# Shaping a nanobody against the flagellar chaperone FliS

Target, the bacterial flagellar secretion chaperone FliS: MNYSKMLDAYSNSEKKAIVEAEDSHAMVLLLFDELIKTLRVFSQNLDPEKGNSEVRSENMSRALTIIYALQSSLDFEQGGEIAENLFRLYEYARQQVISEAKSLKAEGTLVAISSLEDIREAWVEIRSII

Starting nanobody: QVQLQESGGGLVQAGGSLRLSCAASGRIFRNSNMGWYRQAPGKERELVATITPQEVELYADSVRGRFTIARDNAKNTVYLQMNSLNPEDTAVYYCNAKRYEIDTGERVSYWGQGTQVTVSS

The predicted pose of the binder on its target:
């Protein structure tokens, strides 16, 4: 039995409690940034002449998976109105991705990206350390 | 030619209200995130409120519960209702439109010239 690894696990568990609070916010932010990136790649590949249909399909699936994770992680009790607003924005993004995968026209997905970027910028400002 | 036109600024006593308006061309307004920023003397421009085309509203903590943003898509106009004003709200208020240009795929910001809001004690 490796007692050194067991002791590291206890030390990590205590730091993990503090880091989990911070990791939770950081994890959501990483998923948020990944969603924006994925939606960009999806929208860039919507043009039938210039776009790659395999890249488009892959990023559609990835975006929908990320949206589900972000919507499922919302804490409406503590987040209140902000959580409700985020849910609506994620739902808009989901609907536009599905619709534009059929129409092959980048309009609503770009709107969703711009909205997510506005909120991302505001989130960073609110979270800045004094 | 002016692309975003603010109106409704002025002098008001503390505790008072003002309603700012920003008219935009349909080309700029359509599918744009509309917002209000403000800049007090000696300070950086800061976000006050933003409203997405889906009417999702976001407010700075300093104005939450006192200010309300709304958009009228038929008139290509965004509003900021400012209630319970205090002297710290004194600033130049700027209308902002953010959108992706479909041709380039780049995110572009459009700004108004600003309207002065002065709250006296």
């Amino acid at each position: 039995m490796n007692y050194s690894k067991m002791l590291d696990a206890y030390s990590n568990s205590e730091k993990k409690a503090i880091v989990e609070a911070e990791d939770s916010h950081a994890m959501v932010l990483l998923l948020f940034d990944e969603l924006i990136k994925t939606l960009r790649v999806f929208s860039q590949n919507l043009d039938p002449e210039k776009g790659n249909s395999e890249v488009r399909s892959e990023n559609m699936s990835r975006a929908l998976t990320i949206i589900y994770a972000l919507q499922s992680s919302l804490d409406f009790e503590q987040g209140g109105e902000i959580a409700e607003n985020l849910f609506r924005l994620y739902e808009y993004a989901r609907q536009q991705v599905i619709s534009e995968a059929k129409s092959l026209k980048a309009e609503g997905t770009l709107v969703a990206i711009s909205s997510l970027e506005d909120i991302r910028e505001a989130w960073v400002e609110i979270r800045s350390i004094i | 030619q002016v692309q975003l036109q603010e109106s409704g600024g002025g002098l008001v006593q503390a505790g008072g209200s003002l309603r700012l308006s920003c008219a935009a061309s349909g080309r700029i307004f359509r599918n744009s995130n509309m917002g209000w920023y403000r800049q007090a003397p000696g300070k950086e421009r800061e976000l006050v409120a933003t409203i997405t085309p889906q009417e999702v509203e976001l407010y700075a903590d300093s104005v939450r519960g006192r200010f309300t943003i709304a958009r009228d898509n038929a008139k290509n106009t965004v509003y900021l209702q400012m209630n319970s004003l205090n002297p710290e709200d004194t600033a130049v208020y700027y209308c902002n439109a953010k959108r992706y240009e479909i041709d380039t795929g780049e995110r572009v910001s459009y700004w108004g010239q600003g309207t002065q809001v002065t709250v006296s004690s």

The site is mostly helical. On the target, L110, V111 and I113 lead into S114, S115 and the acidic E117, D118 and E121, with N85 and Y92 on another helix. All three of the nanobody's binding loops, CDR1 to CDR3, make contact. Numbering is sequential along each chain rather than by an antibody scheme, and every mutation is in the binder.

All structures and binding effects here are model predictions, and experiments might show something different.

## 1. L58V and I102V

Q: In CDR2, L58 rests against target I119, while I102 in CDR3 grazes target A106 and L110. What's the verdict on L58V with I102V?

A: Very favourable: predicted binding improves greatly, and both mutations enter the running best. V58 settles against target A122, and V102 only brushes target A106 and E107. Shorter side chains may let the loops sit more comfortably, though these small contact changes hardly explain so large a gain.

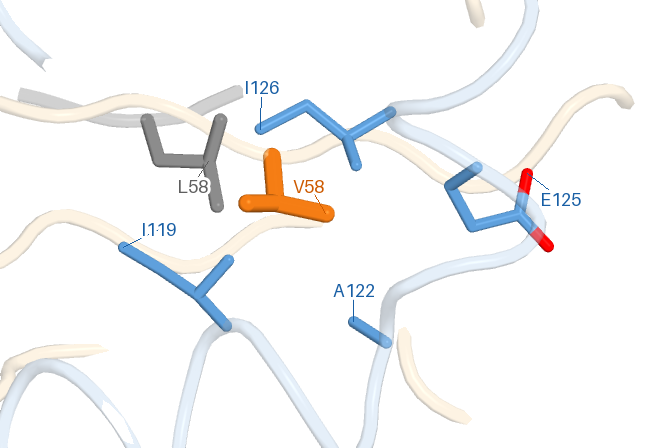
L58V near target I119, A122, E125 and I126, with the old side chain gray, the new one orange and target residues blue. Throughout, dashed lines are the polar contacts of just the one model drawn; the description keeps to bonds found in a majority of the models.

## 2. T52V and E57T

Q: In CDR2, T52 lies against target S115, and E57 sits near the similarly charged target E81. True or false: T52V with E57T weakens predicted binding.

A: False, it is predicted to strengthen, and both are carried forward. V52 keeps the S115 contact, while T57 lightly touches target I82 and I126. Relief of charge repulsion is a plausible reason, although the valine may also contribute.

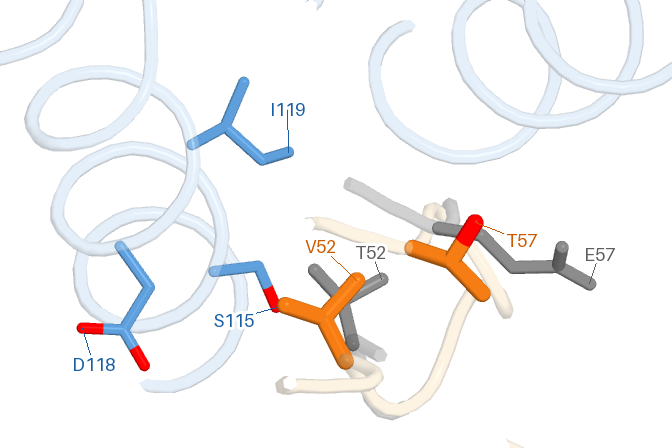
T52V and E57T, with target S115, D118 and I119.

## 3. Q54P and G105Y

Q: Q54 in CDR2 lies against target L89 and Y92 and hydrogen-bonds to target S115. G105 in CDR3 has no lasting contact. If we make Q54P and G105Y, do we lose affinity?

A: No, we are predicted to gain it, and both join the running best. The binder shifts position. P54 keeps the L89 and Y92 contacts and adds a backbone hydrogen bond to target R88, while Y105 reaches target S43, Q44 and L110. Proline may stiffen its loop and tyrosine covers new surface, so either could be responsible.

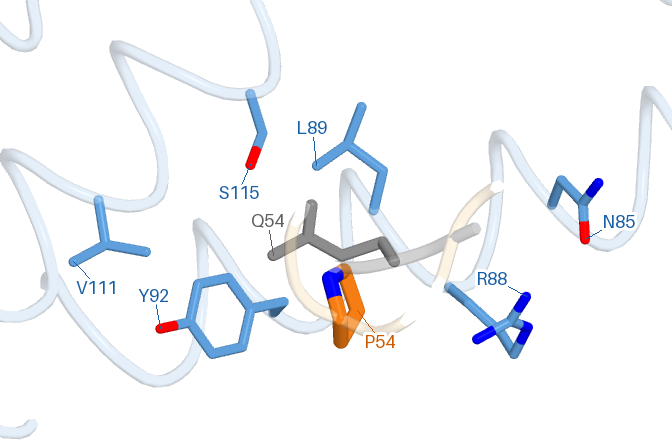
Q54P, with target N85, R88, L89, Y92, V111 and S115.

## 4. Y100D and R107V

Q: In CDR3, Y100 covers target L110, I113 and S114 and hydrogen-bonds to target E117. R107 hydrogen-bonds to target S114 and forms salt bridges with target E117, D118 and E121. Which direction does affinity move with Y100D and R107V?

A: Steeply downward in the prediction, so the variant is dropped. No reliable bound structure emerges. The pair removes a greasy ring and a positive charge while bringing an acid toward an acidic patch, which probably undermines both packing and charge pairing.

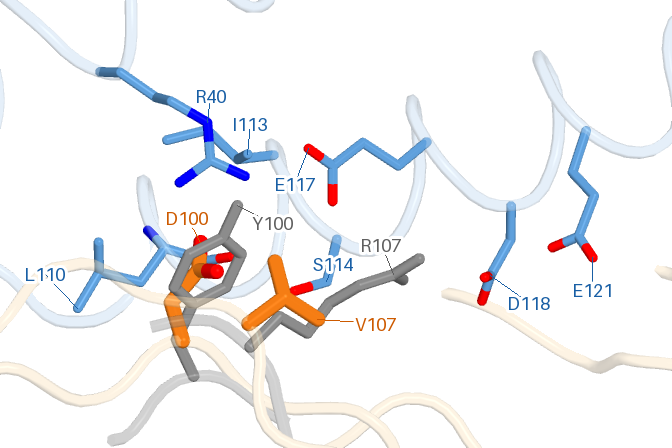
Y100D and R107V, with target R40, L110, I113, S114, E117, D118 and E121.

## 5. P54N and T57E

Q: P54 contacts target R88, L89 and Y92, while T57 skims target M1 and N85. Would P54N with T57E make the binder better?

A: Probably not; its predicted binding is far worse, and the running best stands. N54 retains only the Y92 contact. E57 gains a backbone hydrogen bond to N85, but binder P53 loses its own to target S115. Lost proline packing or the returning negative charge could be the cause.

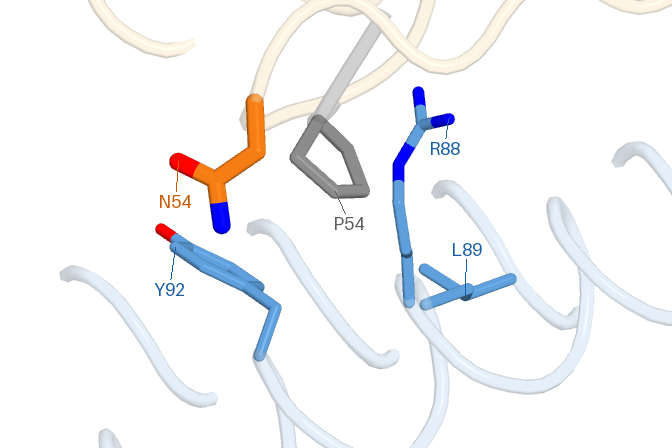
P54N, with target R88, L89 and Y92.

## 6. R30D and Y105L

Q: R30 in CDR1 forms a salt bridge with target E107, and Y105 leans on target S43, Q44 and L110. How do R30D and Y105L change affinity?

A: They are predicted to leave it about unchanged, and neither is adopted. D30 has no stable partner, while L105 still meets Q44 and L110. The salt bridge appears dispensable, perhaps because water competes for such charges, and leucine seems an adequate substitute for the ring.

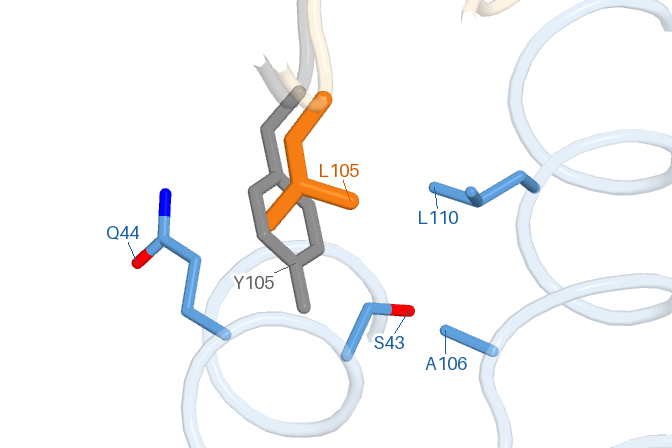
Y105L, with target S43, Q44, A106 and L110.

## 7. N31I and V58L

Q: N31 in CDR1 hydrogen-bonds to target E107 and touches target V111. V58 now rests on target M1. What's the verdict on N31I with V58L?

A: Unfavourable, with weaker predicted binding, so both are discarded. I31 touches E107 and V111 but cannot make the side-chain hydrogen bond. L58 meets M1 and target I119, and binder P54 loses its bond to target R88. Leucine may suit position 58 less well than valine, as variant 1 also suggests, but neither variant tests it alone.

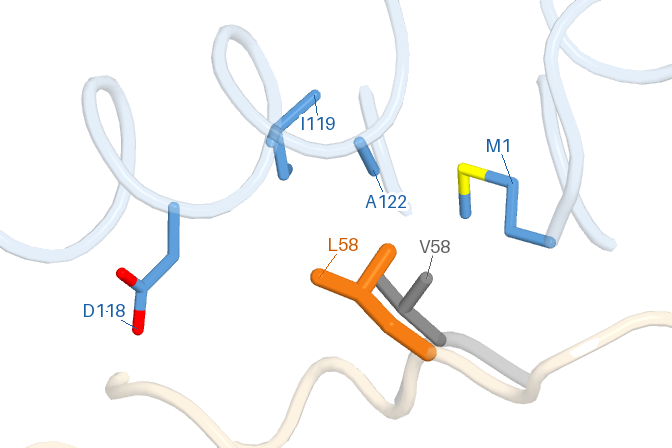
V58L, with target M1, D118, I119 and A122.

## 8. Y100I and Y105H

Q: Y100 covers target L110, I113 and S114 and hydrogen-bonds to target E117, while Y105 meets target S43, Q44 and L110. True or false: Y100I with Y105H weakens predicted binding.

A: False; predicted binding barely shifts, and the running best stays. I100 gives up E117 but holds the other contacts. H105 keeps the tyrosine's partners and adds a backbone hydrogen bond to target R40. Hydrophobic coverage at position 100 seems to matter more than the hydroxyl.

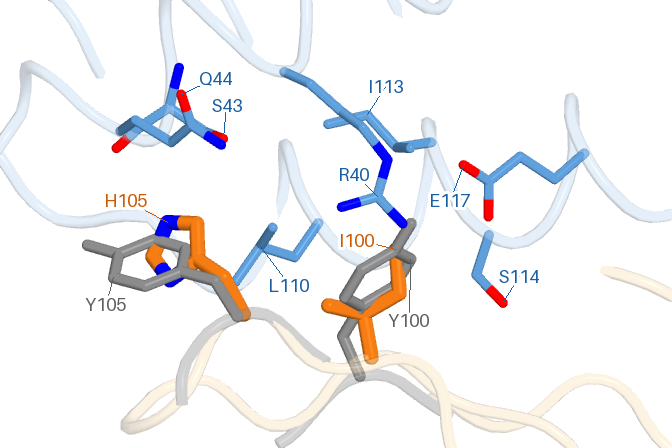
Y100I and Y105H, with target R40, S43, Q44, L110, I113, S114 and E117.

## 9. P54L and T57E

Q: P54 sits against target L89 and Y92 with its backbone bonded to target R88, and T57 grazes target M1 and N85. If we make P54L and T57E, do we lose affinity?

A: Yes, predicted affinity falls sharply, and the pair is rejected. L54 holds only Y92, and E57 again bonds to N85 through its backbone. A greasy replacement fares like the polar one in variant 5, hinting that proline's shape matters. Both variants carry T57E, however, which could account for either loss.

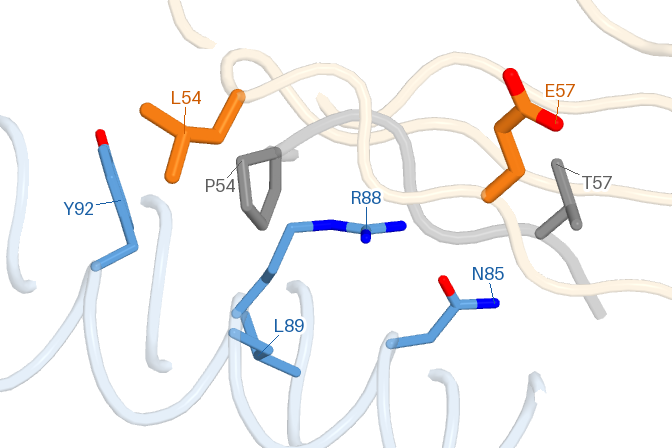
P54L and T57E, with target N85, R88, L89 and Y92.

## 10. N33F and Y105L

Q: N33 in CDR1 hydrogen-bonds to target D118 and to both the backbone and side chain of target S114. Y105 touches target S43, Q44 and L110. Which direction does affinity move with N33F and Y105L?

A: Far downward by the prediction, and neither is kept. The complex cannot be modelled with confidence. Since Y105L is tolerated in variant 6, N33F is the likelier cause: a bulky ring probably crowds this polar spot and cannot replace its hydrogen bonds.

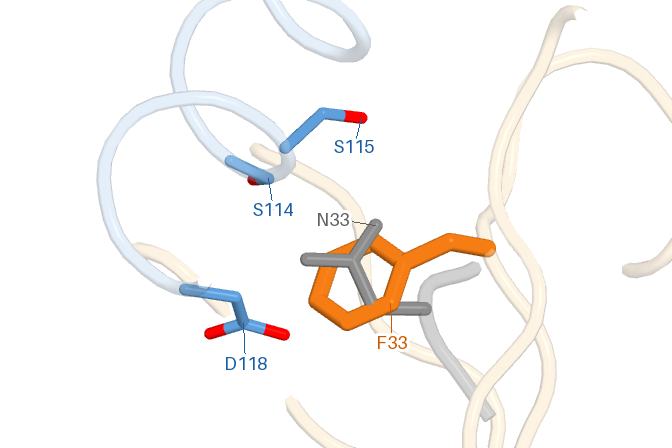
N33F, with target S114, S115 and D118.

## 11. P53V and P54Q

Q: In CDR2, P53 touches target V111 and its backbone bonds to target S115, while P54 engages target R88, L89 and Y92. Would P53V with P54Q make the binder better?

A: Probably not; it looks worse in the prediction and is set aside. V53 takes over L89 and Y92, Q54 finds no steady partner, and binder N33 loses its bond to the backbone of target S114. The prolines may hold the loop in register, since this loss occurs with T57 intact.

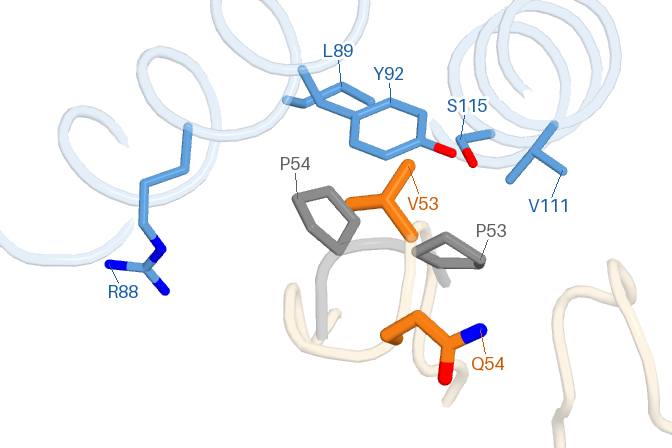
P53V and P54Q, with target R88, L89, Y92, V111 and S115.

## 12. T50R and Y100N

Q: T50 in CDR2 only brushes target D118, while Y100 spans target L110, I113, S114 and E117. How do T50R and Y100N change affinity?

A: They are predicted to lower it greatly, so the running best remains. R50 forms a salt bridge with D118, and N100 hydrogen-bonds to target R40, S114 and E117 but leaves I113. The new polar bonds may not repay the lost hydrophobic packing, or the arginine may disturb nearby binder N33, which loses a bond to S114.

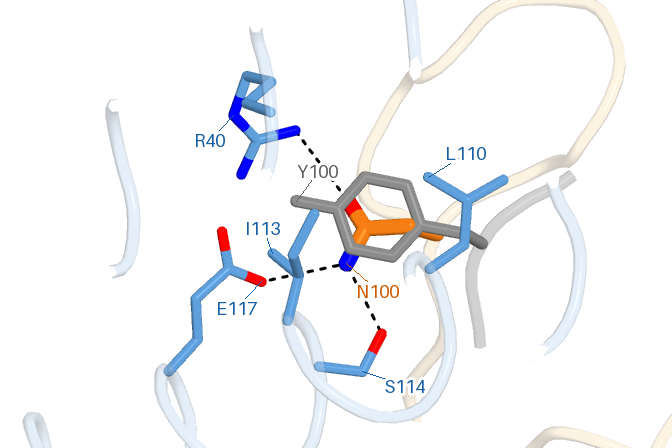
Y100N, with target R40, L110, I113, S114 and E117.

## 13. V58N and R107H

Q: V58 lies on target M1, and R107 bonds to target S114 and pairs with target E117, D118 and E121. What's the verdict on V58N with R107H?

A: Very unfavourable, with much weaker predicted binding, and both are dropped. H107 hydrogen-bonds to S114 and E117, but the salt bridges vanish. N58 merely skims target I119, A122 and I126. A shorter, mostly neutral histidine probably serves the acidic patch poorly, and asparagine may be too polar for its greasy surroundings.

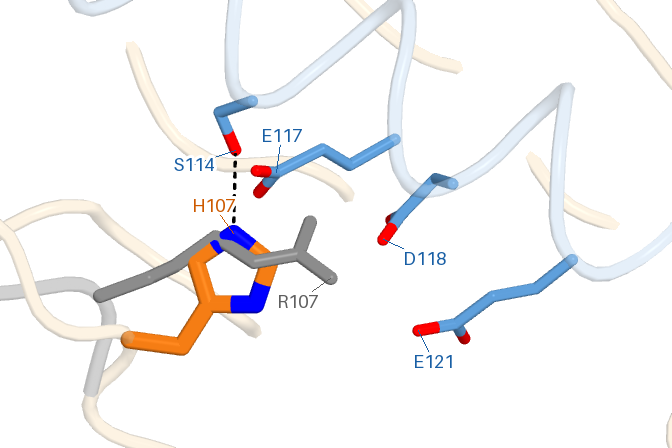
R107H, with target S114, E117, D118 and E121.

## 14. Y59F and Y105F

Q: Y59 in CDR2 shares a backbone hydrogen bond with target M1, and Y105 rests on target S43, Q44 and L110. True or false: Y59F with Y105F weakens predicted binding.

A: False; predicted binding is much the same, and the running best is retained. F105 keeps those contacts and adds target A106. F59 loses M1 and just reaches target I126. Neither hydroxyl appears necessary.

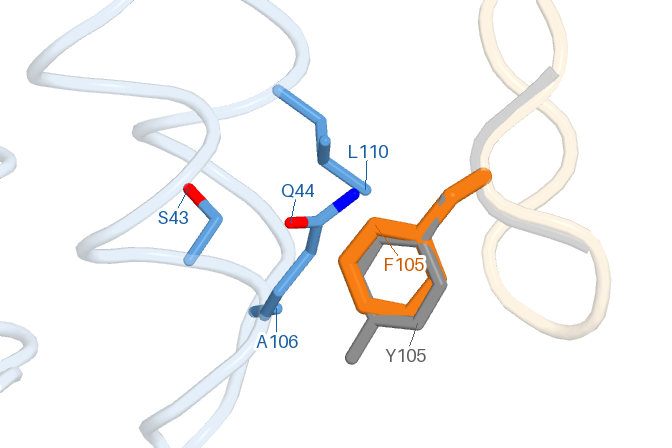
Y105F, with target S43, Q44, A106 and L110.

## 15. Y59R and Y105H

Q: Y59 meets target M1 backbone to backbone, while Y105 covers target S43, Q44 and L110. If we make Y59R and Y105H, do we lose affinity?

A: No, predicted affinity is roughly kept, though the variant is not adopted. R59 barely reaches target E81, and H105 holds S43 and L110. Contacts with target M1 and N2 slip away at no evident cost, suggesting that the chain's tip contributes little.

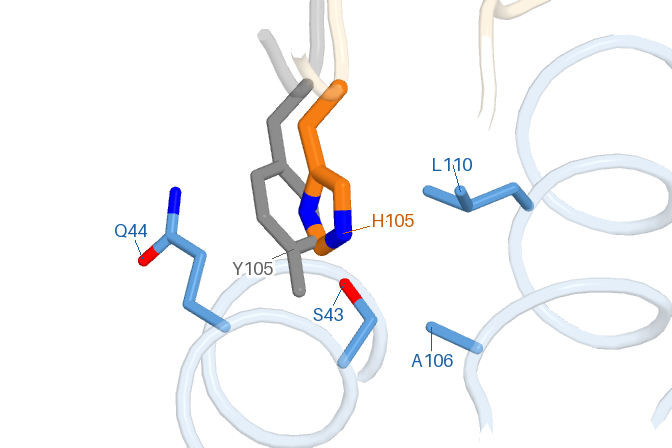
Y105H, with target S43, Q44, A106 and L110.

## 16. V58I and Y59F

Q: V58 touches target M1, and Y59 bonds to that residue's backbone. Which direction does affinity move with V58I and Y59F?

A: Nowhere much; predicted affinity stays put, as does the running best. I58 lies against target D118 and I119, while F59 has no lasting contact. Isoleucine branches next to the backbone as valine does, which may be why it is tolerated.

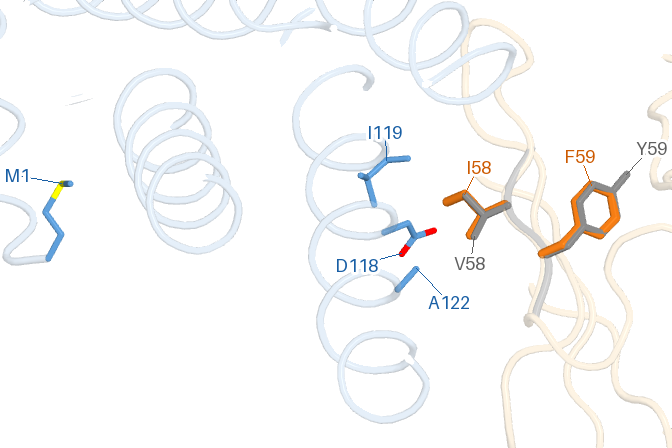
V58I and Y59F, with target M1, D118, I119 and A122.

## The best design and what FliS wants

Variant 3 is the overall best, carrying T52V, Q54P, E57T, L58V, I102V and G105Y. Its interface is modelled with confidence, and it is predicted to bind far better than the start.

Final nanobody: QVQLQESGGGLVQAGGSLRLSCAASGRIFRNSNMGWYRQAPGKERELVATIVPPEVTVYADSVRGRFTIARDNAKNTVYLQMNSLNPEDTAVYYCNAKRYEVDTYERVSYWGQGTQVTVSS

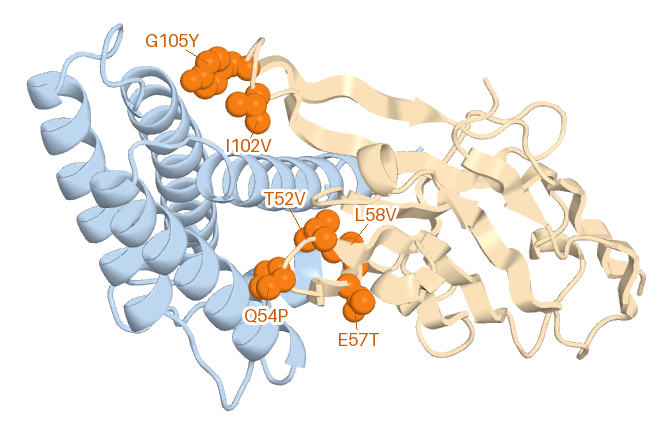
The whole final complex, with the target pale blue, the binder pale orange and side chains that differ from the start as orange spheres.

Because mutations come in pairs, the role of each position is an inference. The predictions favour a polar core around target S114, E117, D118 and E121, served by a small hydrogen-bonding asparagine at binder position 33 and the positive charges of binder K98 and R107. Beside it, target L110 and I113 suit a sizeable hydrophobic residue at binder position 100, either tyrosine or isoleucine.

In CDR2, they favour prolines at 53 and 54 against target V111, L89 and Y92, an uncharged residue at 57, and valine or isoleucine at 58. Binder position 105 accepts tyrosine, phenylalanine, histidine or leucine, and positions 30 and 59 appear forgiving.

The changes to avoid, on these predictions, are a bulky ring at 33, a small polar or acidic residue at 100, glutamate at 57, replacement of the CDR2 prolines and loss of the positive charge at 107.